Biochemist: The target is a bacterial lipoyl-binding domain-containing protein: MAQVEGINLPDELYYQPDDHLWVRMDGTRASVGLDDLAQRSAGTVNAVRLKPPGRSIAKGKTFGTMEAGKYVGPFRAPIAGQVIEINAEVMSQPGLLNSDPYGKGWLILIEPENAARDLPDLVHGNATQTWLEKTIADWRKRGLLKG

The starting binder is a nanobody: QVQLQESGGGLVQAGGSLRLSCAASGSISSINRMGWYRQAPGKEREFVAGIGSDGYIRYADSVKGRFTISRDNAKNTVYLQMNSLKPEDTAVYYCAVRLLQFGGRVPPDDDGNIYWGQGTQVTVSS

Structure prediction before any mutation:
Amino acid sequence: MAQVEGINLPDELYYQPDDHLWVRMDGTRASVGLDDLAQRSAGTVNAVRLKPPGRSIAKGKTFGTMEAGKYVGPFRAPIAGQVIEINAEVMSQPGLLNSDPYGKGWLILIEPENAARDLPDLVHGNATQTWLEKTIADWRKRGLLKG
Amino acid sequence: QVQLQESGGGLVQAGGSLRLSCAASGSISSINRMGWYRQAPGKEREFVAGIGSDGYIRYADSVKGRFTISRDNAKNTVYLQMNSLKPEDTAVYYCAVRLLQFGGRVPPDDDGNIYWGQGTQVTVSS
């Protein structure tokens, strides 16, 4: 568990370092959501839109969008694969991204095309704590975090 | 809105060194990650190295120990020192920058916050 100032990033997850999307691997499938640092920086999430499931998506391609305060931006796939399911609950209750980012705040379920190719680009394991510390320091300098 | 100026490519013998640089200009206040990709003839573009404003560095396994990425945040410039070059390193090298997603409004397009350079040829002869 990487932890800085009450912000938690579970070590078992993989993190796309630009989009701050987490990936939880579970057998042949993976779930994807927004990490704790990003949801705190974004503030209250007002809207989540997700493209319909069933299609394959390439790494880096947009699968949805989020609106929070003045922030509006895409969710981009951290790994390539077939989008099997989307979380309808977060589209009706976007605040789940704030209150439960690693649980009910999940966004999509994906069947990876090639996990061995895609996961090495992501922050994982022992690197997570150092990455979180450096990111928080940078985001404070940029005014993206209070305190 | 972001323009990238790459330099430093060329022809070098195996075992040699090259240093690539890429300067970003234009709407640069929200640049988050800068990095390098490469594309060899007949192959897909692949990641080489990246460095964020957060200081997180990552290398492709094929270049670890031989390539060093560095960044000058004040100049919005990224450098790639390439040592112990091999013929397999022959490719067009592309600079890429990614804008900070949470610092403002980002278009919902697939590449809306990612900008690419024109590429610079690196040729490693045996």

Numbering sequentially along each chain, how does it sit?

Structural biologist: Every structure and binding outcome here is computed, not measured. The nanobody's CDR3 lays F102 against target H20, Y71 and W139, and pairs R98 with target D18 and D19. CDR1 also reaches D18, while CDR2 rests Y56 on target V123 and W131.

Biochemist: What does the first trial, R to N at binder position 98, do?

Structural biologist: The mutant is predicted to bind far worse. Arginine forms salt bridges with target D18 and D19, whereas asparagine yields no reliable pose. It is probably too short, and lacks the charge these acids favor.

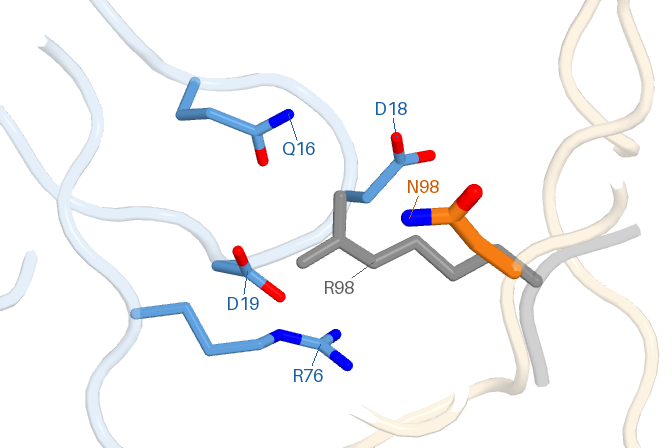
R to N at position 98 near target D18, D19 and R76, with the old side chain gray, the new orange and target residues blue. The close-ups each come from a single predicted structure, whose polar contacts are dashed; the text counts only contacts that most of the models share.

Biochemist: And N to L at position 32, in CDR1?

Structural biologist: Predicted binding is far worse, with no dependable placement. Asparagine only grazes target P17, D18, D138 and R142, so contacts explain little, though leucine may suit those charged surroundings poorly.

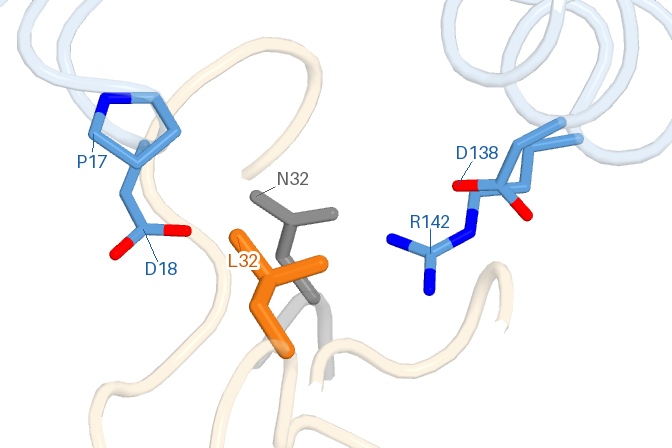
N to L at position 32, near target P17, D18, D138 and R142.

Biochemist: What about G to R at position 104 with D to E at position 109, both in CDR3?

Structural biologist: The pair is predicted to bind better and becomes the baseline. Position 104 only brushes target Y71 and V72 either way, while position 109 loses its backbone hydrogen bonds to target T62 and R76. Neither observation explains the gain.

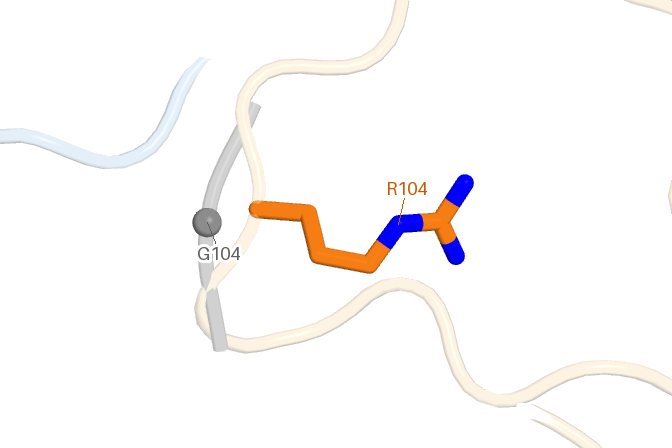
G to R at position 104, with no target residue close enough to draw.

Biochemist: Suppose we go back, E to D at position 109?

Structural biologist: That is predicted to bind better and is kept, although neither acid holds a steady target contact here. Only R104 now differs from the start, so that mutation appears helpful alone, perhaps by restricting the loop's flexibility.

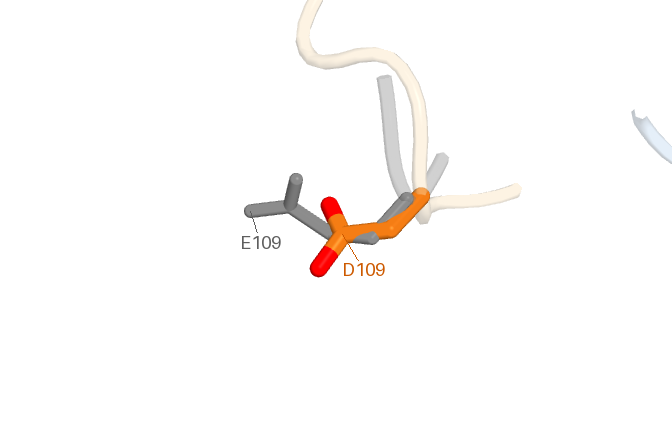
E to D at position 109, with no target residue near enough to show.

Biochemist: How does V to I at position 106, in CDR3, fare?

Structural biologist: It is predicted to bind worse, so valine stays. Both residues lie against target P74 and share a backbone hydrogen bond with target V72. These unchanged contacts leave the cost of the extra methyl group unexplained.

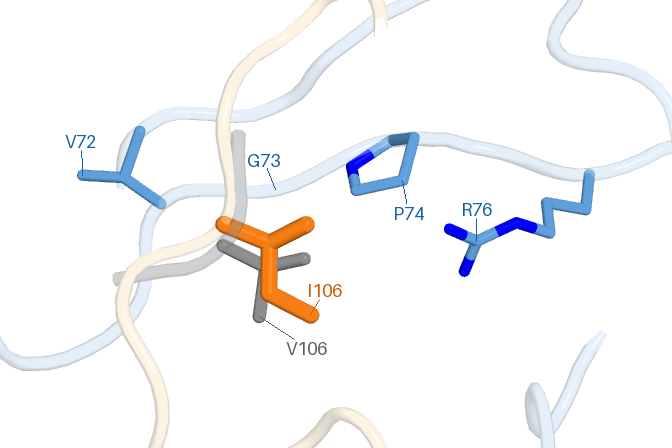
V to I at position 106, beside target V72, G73 and P74.

Biochemist: And I to Y at position 31, in CDR1?

Structural biologist: This design is predicted to bind far worse and cannot be placed reliably. Isoleucine hydrogen-bonds to target R142 through its backbone, which tyrosine could also do, so the ring may instead disturb the loop.

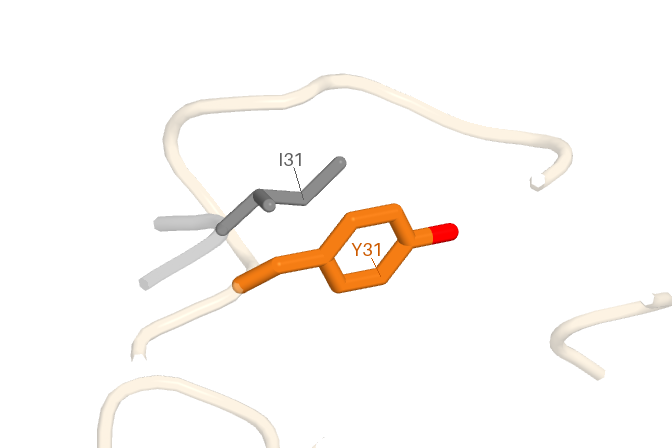
I to Y at position 31, with no target residue within drawing range.

Biochemist: What happens with F to Y at position 102, in CDR3?

Structural biologist: Predicted binding gets worse. Phenylalanine nestles among target D19, H20, A38, Y71 and W139. Tyrosine adds a hydrogen bond to the D19 backbone but loses the H20 packing, suggesting that its hydroxyl compromises the fit.

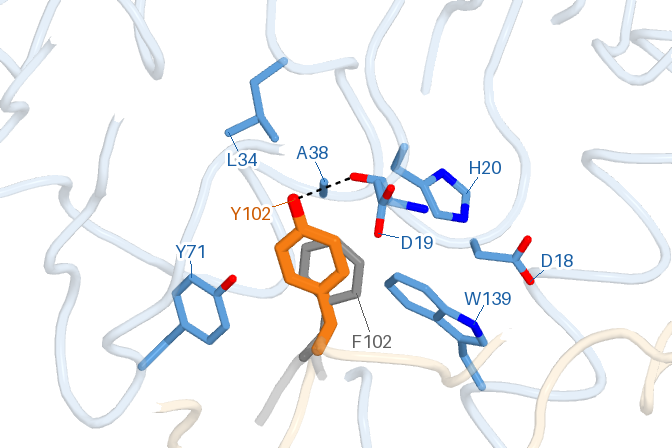
F to Y at position 102, among target D19, H20, A38, Y71 and W139.

Biochemist: And Y to K at position 56, in CDR2?

Structural biologist: The lysine variant is predicted to bind far worse, with no trustworthy pose. Tyrosine covers target P17, V123 and W131, a nonpolar patch that probably suits a ring better than a flexible, charged chain.

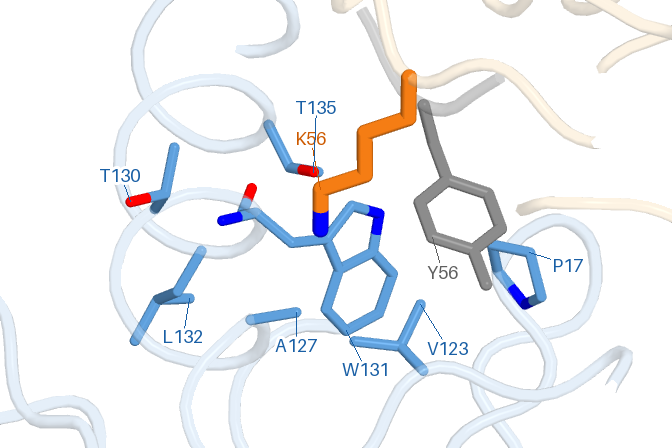
Y to K at position 56, laid onto the earlier pose near target P17, V123 and W131.

Biochemist: What of R to N at position 33, in CDR1, with G to N at position 55, in CDR2?

Structural biologist: Together they are predicted to bind far worse, and the pose becomes uncertain. In the baseline, R33 forms a salt bridge with target D18, while G55 skims target K134. Losing the bridge could matter, but this trial cannot separate the mutations.

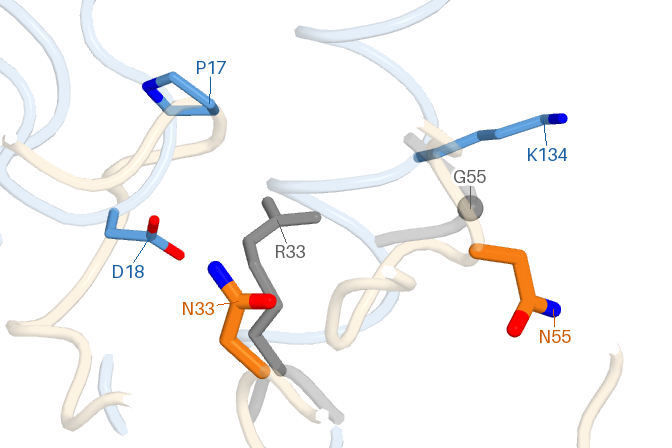
R to N at position 33 and G to N at position 55, laid onto the earlier pose near target P17, D18 and K134.

Biochemist: How about D to A at position 111, in CDR3?

Structural biologist: It is predicted to bind worse. Either residue makes only glancing contact with target R76, so the cause is unclear, though alanine may forfeit a longer-range attraction to that positive charge.

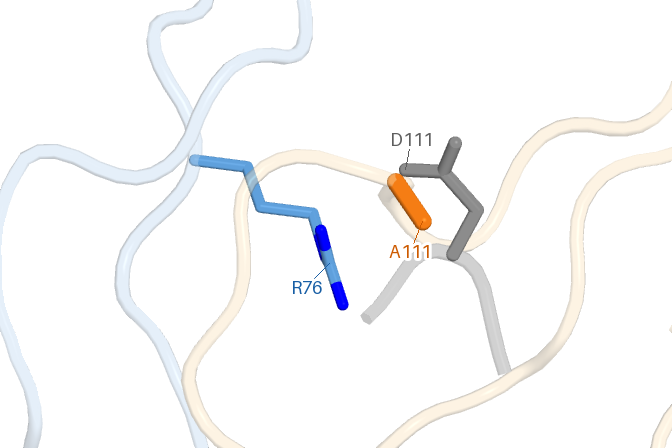
D to A at position 111, near target R76.

Biochemist: And R to H at position 58, in CDR2?

Structural biologist: This mutant is predicted to bind better and becomes the baseline. Histidine gives up arginine's salt bridge with target D121 but still rests against it, and hydrogen-bonds to the backbone of target P120 instead of D121. Binder framework residues E44 and F47 gain packing against target R117 and P120, so the shorter side chain may let the framework settle closer.

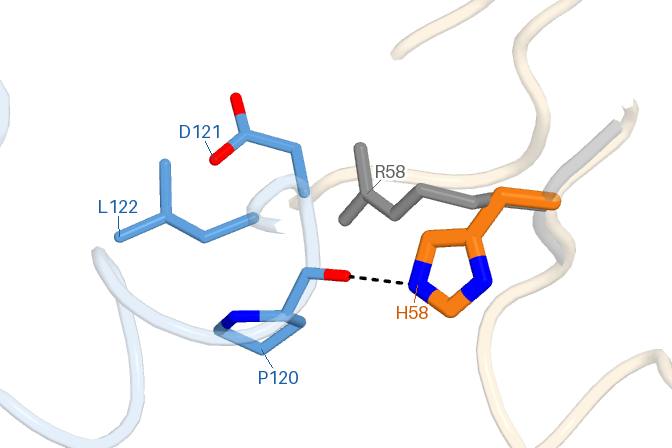
R to H at position 58 near target P120, D121 and L122, with the old binder laid onto the new pose.

Biochemist: What comes of I to D at position 31 with Y to W at position 56?

Structural biologist: Far worse predicted binding. Aspartate gains a salt bridge to target R142, but tryptophan loses tyrosine's contact with target A127. Binder N32 and S53 also lose hydrogen bonds, and binder D54 sits near the like-charged target D138. Either mutation could be responsible.

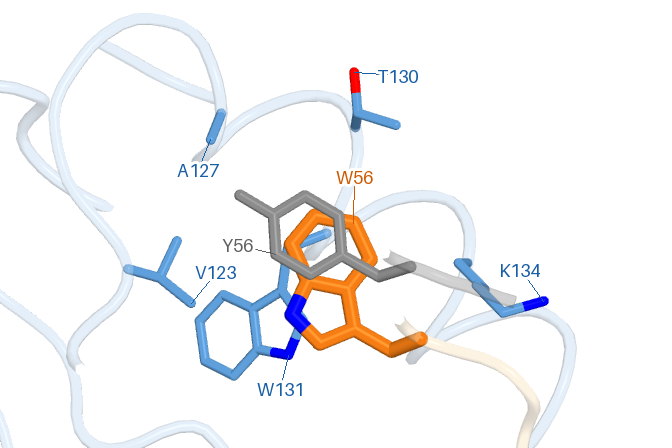
Y to W at position 56, near target V123, A127, W131 and K134.

Biochemist: And N to R at position 32 with Y to I at position 56?

Structural biologist: That combination is predicted to bind far worse and finds no convincing pose. The baseline's N32 hydrogen-bonds to target D18, and its Y56 spans target V123, A127, W131 and K134. Disrupting either might account for the drop.

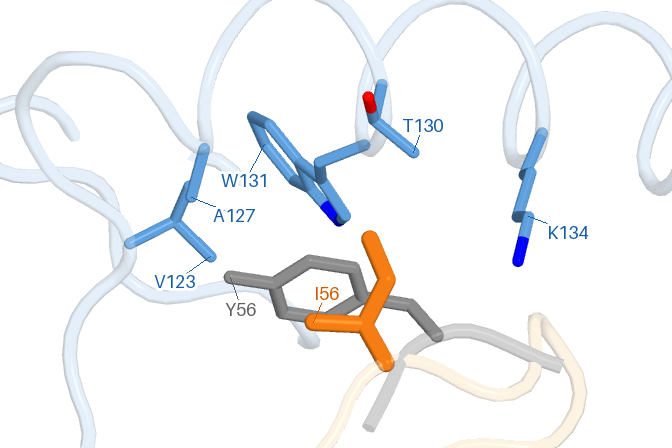
Y to I at position 56, near target V123, A127, W131 and K134.

Biochemist: What does S to R at position 53, in CDR2, do?

Structural biologist: It is predicted to bind better and is carried forward. Serine hydrogen-bonds to target D138 and R142, whereas arginine lies along D138 and forms a salt bridge with it. That pairing apparently outweighs repulsion from the nearby R142.

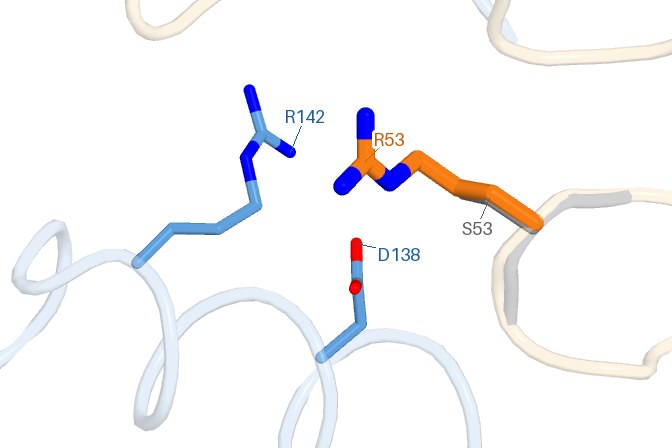
S to R at position 53, beside target D138 and R142.

Biochemist: And D to V at position 111?

Structural biologist: Predicted binding is far worse. In this baseline, aspartate leans on target K61 and hydrogen-bonds to the side chain and backbone of target T62. Valine keeps none of this, and binder Q101 loses hydrogen bonds to target Y71 and P74. Together with the alanine result, this suggests the position favors a polar, perhaps acidic, group.

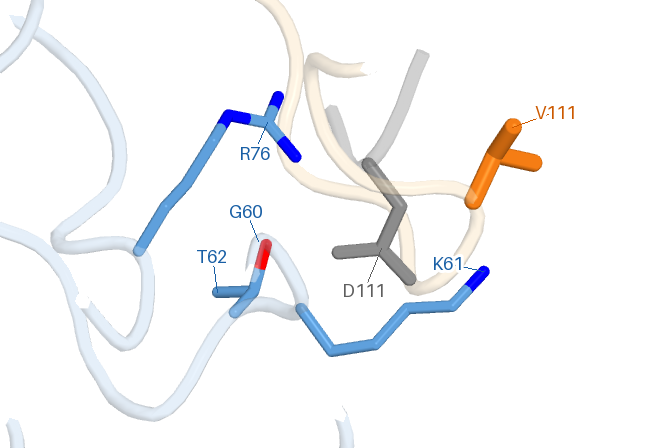
D to V at position 111, near target K61, T62 and R76.

Biochemist: Which design is best overall?

Structural biologist: The one with S to R at position 53, R to H at position 58 and G to R at position 104. It is predicted to bind far better than the start: QVQLQESGGGLVQAGGSLRLSCAASGSISSINRMGWYRQAPGKEREFVAGIGRDGYIHYADSVKGRFTISRDNAKNTVYLQMNSLKPEDTAVYYCAVRLLQFGRRVPPDDDGNIYWGQGTQVTVSS

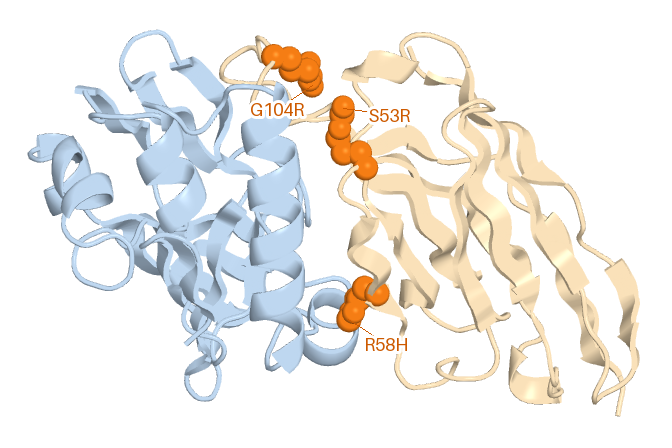
The final complex, with the target pale blue, the binder pale orange and side chains that differ from the start as orange spheres.

Biochemist: So what does this target want from a binder?

Structural biologist: The predictions favor phenylalanine at 102 against target H20, Y71 and W139, tyrosine at 56 over target V123 and W131, and valine at 106 on target P74. They favor arginines facing acids, at 98 for target D18 and at 53 for target D138. Histidine at 58, asparagine at 32 and aspartate at 111 supply hydrogen bonds, while arginine at 104 helps for unclear reasons. They argue against removing the charge at 98, putting lysine at 56, making 32 or 111 nonpolar, and enlarging 31, 102 or 106.